# Reshaping a minibinder against DNA polymerase III subunit chi

The starting design is a 64-residue minibinder that lays its first helix across a loop-rich surface of DNA polymerase III subunit chi, from Pseudomonadota. A loop near the binder's C-terminus settles alongside.

Target sequence: MSKSPLEIRFYHLITTPLEKALPKLLEKIIAQGRRVLILTDSEEQTESLAIQLWTYHPNAFLPHGTHKDGHEKEQPIFLTSLEENPNDAEILIVLNGKHPKFIETFKQVFYVFEDMESTKKTSAAELWENYQSKPYLLSYWMQKSDGSWEKTKEKTS

Starting design: SRRFRRELKRTIHEAEIELMALRRELGDSPEYREIERETERELERNNDIFERFFGWRLPLLFLR

Early in the helix, binder Arg6, Lys9, Arg10 and His13 gather around target Trp54. Farther along, binder Ile17, Glu18 and Ala21 meet target His71, and Arg24 forms a salt bridge with target Glu74. In the binder's loop, Trp56, Leu58 and Pro59 cover the target stretch from Pro58 to Phe61.

All structures and changes in binding here are computed, not measured. Each candidate carries one or more mutations and is compared with the template, the best design up to that point.

## Lys9→Ile

Following Lys9→Ile, the binder is predicted to hold the target less tightly. Lys9 lies against target Trp54 and Phe61 and hydrogen-bonds to the backbone of target Trp54, His57 and Ala60. Isoleucine is shorter and has no amino group to offer those bonds, which may explain why the model cannot place this candidate reliably. Lys9 stays.

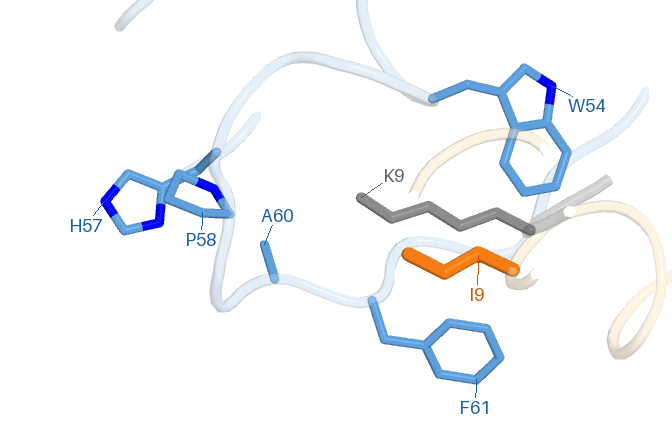
Lys9→Ile near target Trp54, His57, Pro58, Ala60 and Phe61, with the old side chain in gray, the new one in orange and target residues in blue. In every panel, a dashed line is a polar contact in that particular model; the text goes by what most predictions agree on, which may be fewer bonds.

## Arg5→Gln

The Arg5→Gln variant is predicted to bind more strongly than the template. Arg5 rests on target Pro58, whereas the smaller, neutral glutamine only grazes Pro58 and Thr55. Binder Lys9 also loses its bond to the backbone of target His57, so the contacts do not explain the gain. This candidate becomes the template.

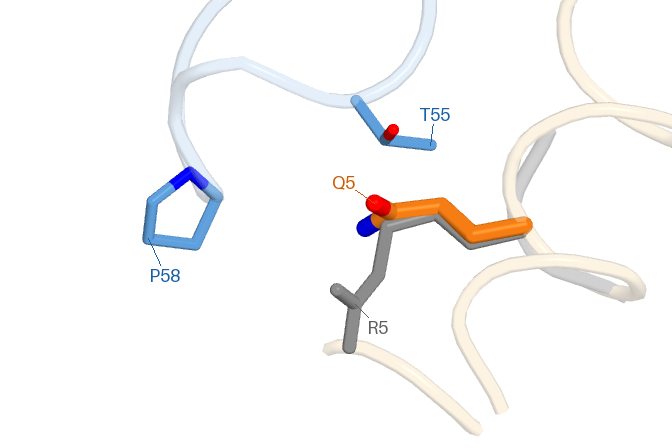
Arg5→Gln beside target Thr55 and Pro58.

## Arg6→Asn, Lys9→Glu and Ala21→Val

In the model, these mutations make the binder far less sticky toward the target, and no dependable pose emerges. In the template, Arg6 leans on target Ile51, Trp54 and Thr55, and Ala21 on target His71. Lys9→Glu is a natural suspect, since a carboxylate cannot donate hydrogen bonds to backbone carbonyls, but the three effects cannot be separated. None is kept.

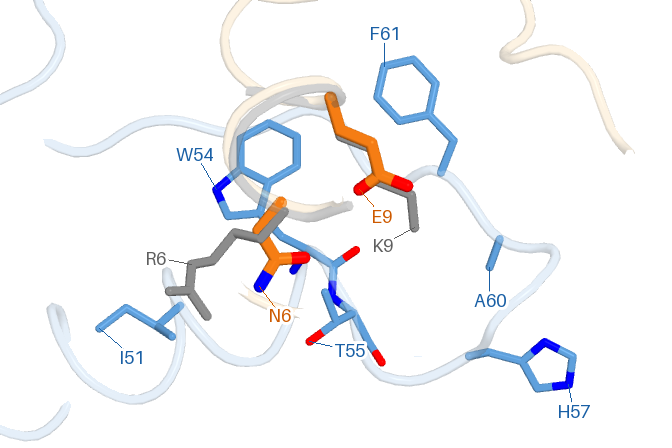
Lys9→Glu and Arg6→Asn, overlaid on the template's pose, near target Ile51, Trp54, Thr55, His57, Ala60 and Phe61.

## Ile17→Leu, Glu42→Asp and Trp56→Tyr

With these mutations, the binder is expected to grip less tightly. Leu17 keeps isoleucine's contacts with target His71 and Glu74 and adds Gln75, though binder Ala21 slips off His71. Position 42, in the second helix, has no lasting contact either way. Tyr56 retains the backbone bond to target Pro58 but loses tryptophan's contact with Ala60 and hydrogen bond to Asn59. The smaller ring may cover this loop less well. The template stands.

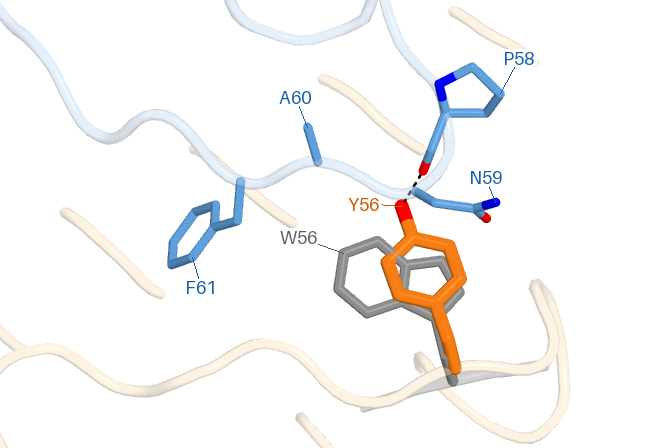
Trp56→Tyr against target Pro58, Asn59, Ala60 and Phe61.

## Met20→Leu

The Met20→Leu variant is expected to bind on par with the template. Both side chains rest against target Glu74, suggesting that either hydrophobic shape serves here. Binder Gln5 settles onto target Pro58 without an evident benefit, and the template keeps Met20.

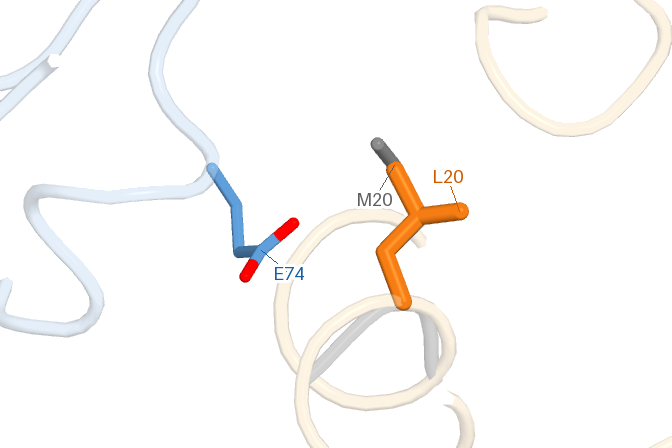
Met20→Leu next to target Glu74.

## Glu18→Phe

Glu18→Phe renders the modelled binder less sticky. Glutamate lies against target His71, while phenylalanine finds no stable contact with the target. An aromatic ring can stack on histidine, but the geometry here apparently does not favor it. Glu18 remains.

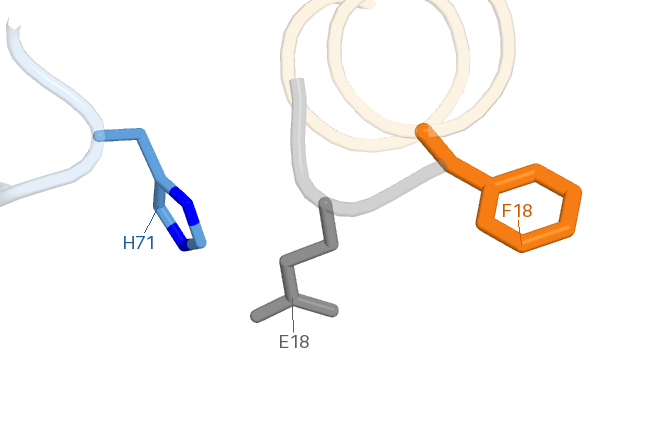
Glu18→Phe near target His71.

## Lys9→Glu, Ile17→Met and Arg24→Glu

After these mutations, predicted binding is weaker. The binder adopts a different pose, in which none of the three new residues holds on to the target. Lys9's backbone bonds are gone, as are Ile17's contacts with target His71 and Glu74 and Arg24's salt bridge to Glu74. Two charge reversals plausibly disfavor the original placement, although neither is isolated. The template is unchanged.

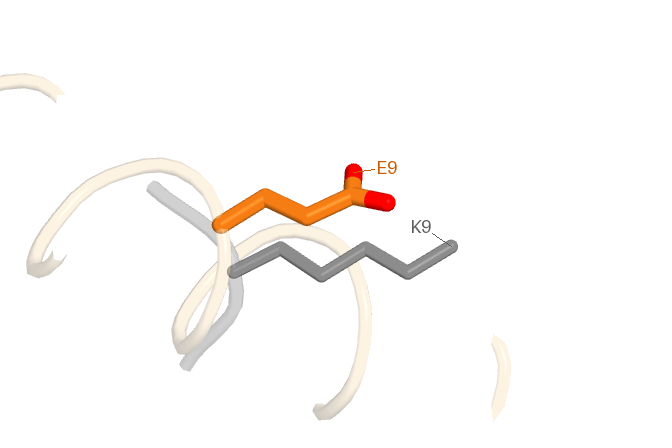
Lys9→Glu, with the old binder overlaid on the new pose and no target residue near enough to draw.

## Arg6→Val

The Arg6→Val variant is expected to bind more strongly. Valine gives up target Ile51 but stays against Trp54 and Thr55, where a compact hydrophobic group may fit better than a long, charged one. Nearby contacts shift too: binder Lys9 trades its backbone bond with target Trp54 for one with Pro58, and Gln5 rests on that proline while Trp56 lets go of it. Val6 joins Gln5 in the template.

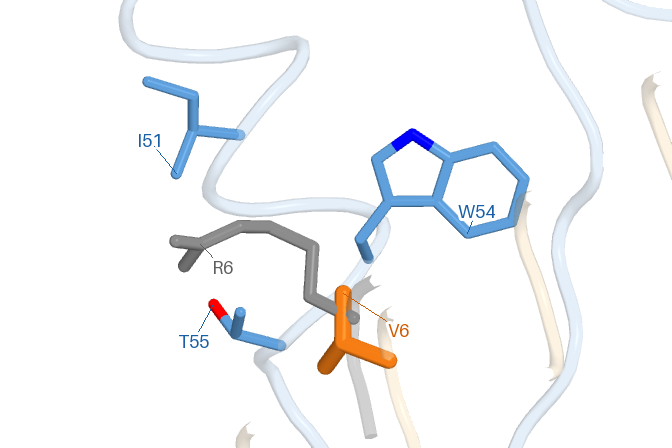
Arg6→Val beside target Ile51, Trp54 and Thr55.

## Arg10→Lys, Glu16→Asp and Leu58→Val

Computationally, this trio makes the binder less sticky. Lys10 still lies on target Trp54, Val58 still meets target Phe61, and position 16 has no consistent contact before or after. Elsewhere, binder Ile17 loses target Gln75 and Ala21 loses His71, while Lys9 and His13 gain contacts. These mixed shifts identify no clear cause, and the candidate is set aside.

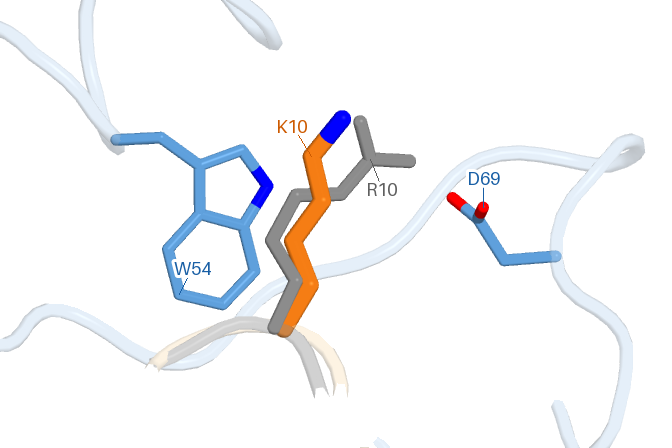
Arg10→Lys near target Trp54 and Asp69.

## Gln5→Glu, Val6→Arg and Met20→Arg

Following these mutations, the binder is predicted to bind less tightly. Gln5 by now hydrogen-bonds to the backbone of target Pro58, but Glu5 rests on Thr55 instead. Arg6 regains target Ile51 and loses Thr55, and Arg20 adds a salt bridge to target Glu74. That bridge does not rescue the combination, perhaps because it also undoes the favorable valine and brings binder Glu14 close to the like-charged target Asp69. The template stands.

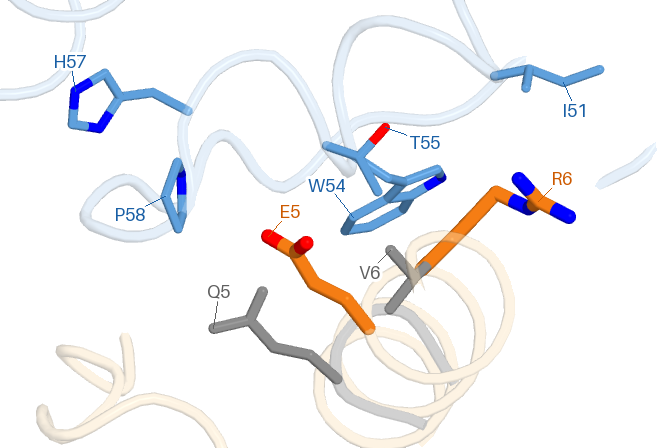
Val6→Arg and Gln5→Glu near target Ile51, Trp54, Thr55, His57 and Pro58.

## Arg10→Lys, Glu16→Asp and Met20→Leu

This variant is predicted to show stronger binding than the template. Lys10 keeps target Trp54, Leu20 keeps target Glu74, and Asp16 still has no regular partner. Binder Ile17 loses target Gln75, so the contacts offer no explanation. Met20→Leu alone made little predicted difference on an earlier template, and no single mutation can be credited. All three are carried forward.

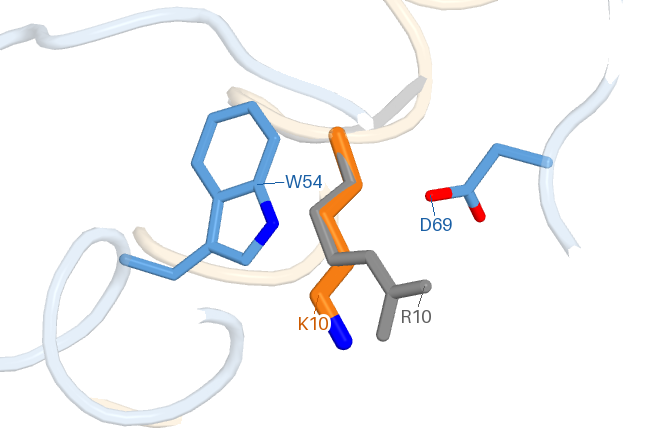
Arg10→Lys alongside target Trp54 and Asp69.

## Lys9→Arg, Lys10→Arg and Ile17→Leu

In the model, these substitutions leave the binder far less sticky. Arg9 bonds to the backbone of target Trp54 and Pro58, where lysine bonded to Pro58 and Ala60. Arg10 gains a salt bridge with target Asp69, and Leu17 adds target Gln75. However, binder Gln5 loses its backbone bond and Ala21 leaves target His71, as it did in the earlier Leu17 candidate. Similar chemistry in a different shape may unsettle the helix, though the cause is uncertain. None is adopted.

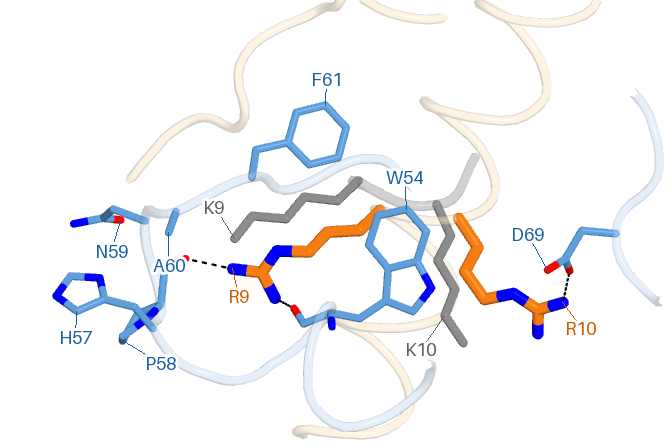
Lys9→Arg and Lys10→Arg among target Trp54, His57, Pro58, Asn59, Ala60, Phe61 and Asp69.

## Leu58→Val

With Leu58→Val alone, the binder is expected to bind less tightly. Both residues touch target Phe61, but the shorter valine may cover its ring less well. Binder Lys9 loses its backbone bond to target Pro58, although His13, Ile17 and Trp56 gain contacts. This mutation may also have held back the earlier trio that contained it. Leu58 stays.

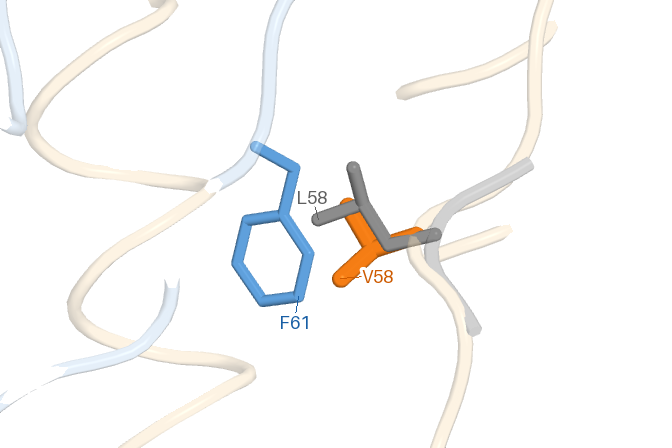
Leu58→Val against target Phe61.

## Ile17→Glu

The Ile17→Glu variant is predicted to bind much more weakly, and its placement is uncertain. Isoleucine nestles against target His71 and Glu74. Glutamate would replace that hydrophobic contact with a negative charge beside an acidic residue, a likely source of repulsion. The template keeps Ile17.

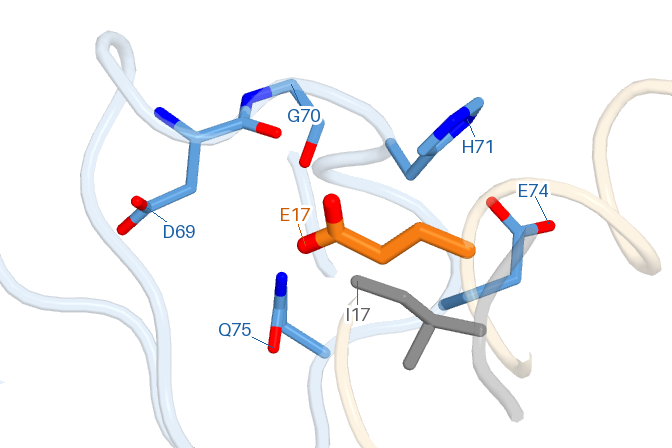
Ile17→Glu, overlaid on the template's pose, near target Asp69, Gly70, His71, Glu74 and Gln75.

## His13→Lys, Arg24→Lys and Trp56→Tyr

These mutations make the modelled binder far less sticky, with no trustworthy pose. In the template, His13 sits against target Trp54 and Pro63 and hydrogen-bonds to Gln75. Arg24 touches target Lys73 and pairs with Glu74, while Trp56 covers target Asn59, Ala60 and Phe61. Three separate footholds change at once, so any could be responsible. The candidate is dropped.

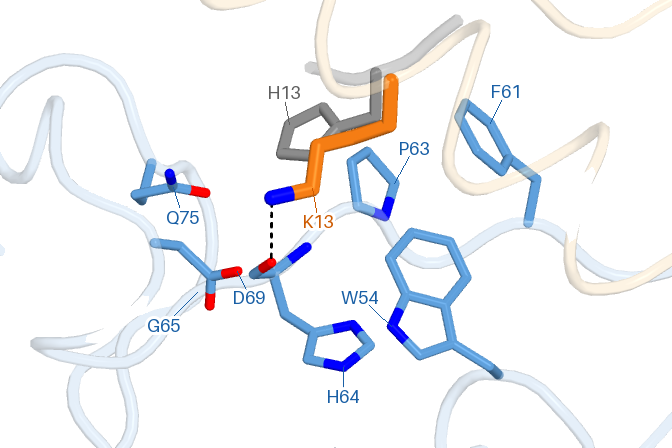
His13→Lys among target Trp54, Phe61, Pro63, His64, Gly65, Asp69 and Gln75.

## His13→Met

Following His13→Met, predicted binding is far weaker, and the model finds no convincing placement. Methionine offers hydrophobic bulk but lacks histidine's flat ring and polar nitrogens. Together with the lysine candidate, this suggests that the site favors a ring that can lie against target Trp54 and Pro63 while bonding to Gln75. His13 remains.

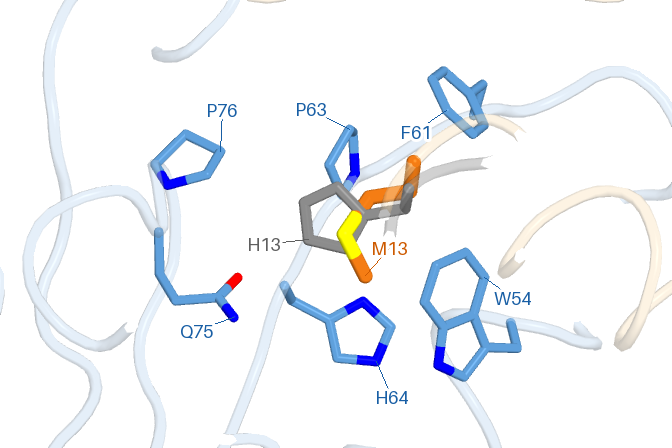
His13→Met among target Trp54, Phe61, Pro63, His64, Gln75 and Pro76.

## Gln5→Met, Lys10→Phe and Glu18→Asp

This variant is expected to bind far more weakly, and it yields no reliable pose. Met5 lacks the amide that glutamine can offer the backbone of target Pro58. Phe10 puts a rigid ring where lysine lay along target Trp54, and Asp18 shortens the reach toward target His71. Each could contribute, and none is retained.

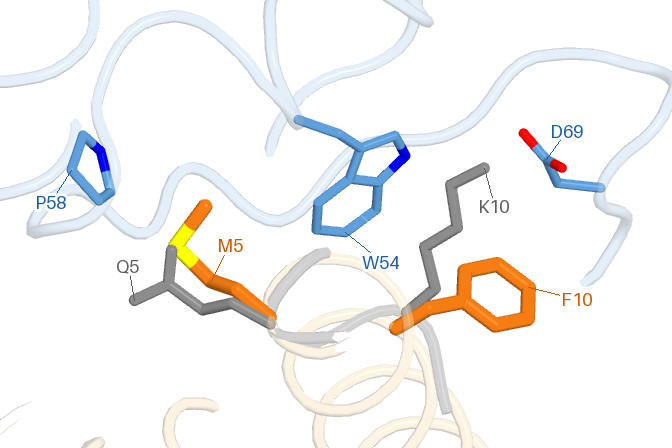
Gln5→Met and Lys10→Phe near target Trp54, Pro58 and Asp69.

## The resulting design

The best design carries Arg5→Gln, Arg6→Val, Arg10→Lys, Glu16→Asp and Met20→Leu. It is predicted to bind far better than the starting design, with a confidently modelled interface.

Final sequence: SRRFQVELKKTIHEADIELLALRRELGDSPEYREIERETERELERNNDIFERFFGWRLPLLFLR

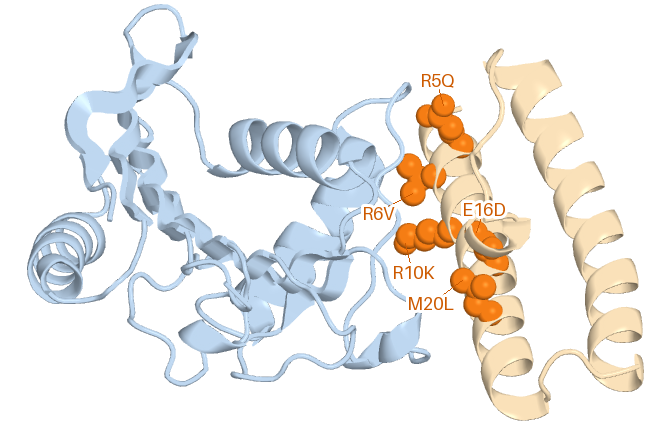
The whole final complex, with the target in pale blue, the binder in pale orange and side chains that differ from the start as orange spheres.

## What this target wants

The predictions favor a helix anchored around target Trp54. Binder Lys9 supplies a long chain whose amino group reaches the backbone of the target loop, and His13 supplies a ring that also bonds to target Gln75. Beside them, neutral Gln5 and compact Val6 each do better than arginine. Lys10 completes this patch, though its own contribution is unresolved.

Farther along, the models favor hydrophobic Ile17 against target His71 and Glu74, and Glu18 beside His71. Position 20 accepts methionine or leucine, and Arg24 keeps its salt bridge to target Glu74. In the binder's loop, leucine is preferred to valine at 58 for covering target Phe61. Trp56 is worth retaining, although it and Arg24 were only changed in combinations.

The predictions argue against replacing Lys9 or His13, putting an acid at 17, or putting phenylalanine at 18. They also counsel caution with seemingly conservative swaps and added salt bridges, since both candidates that gained a bridge are predicted to bind more weakly than their templates.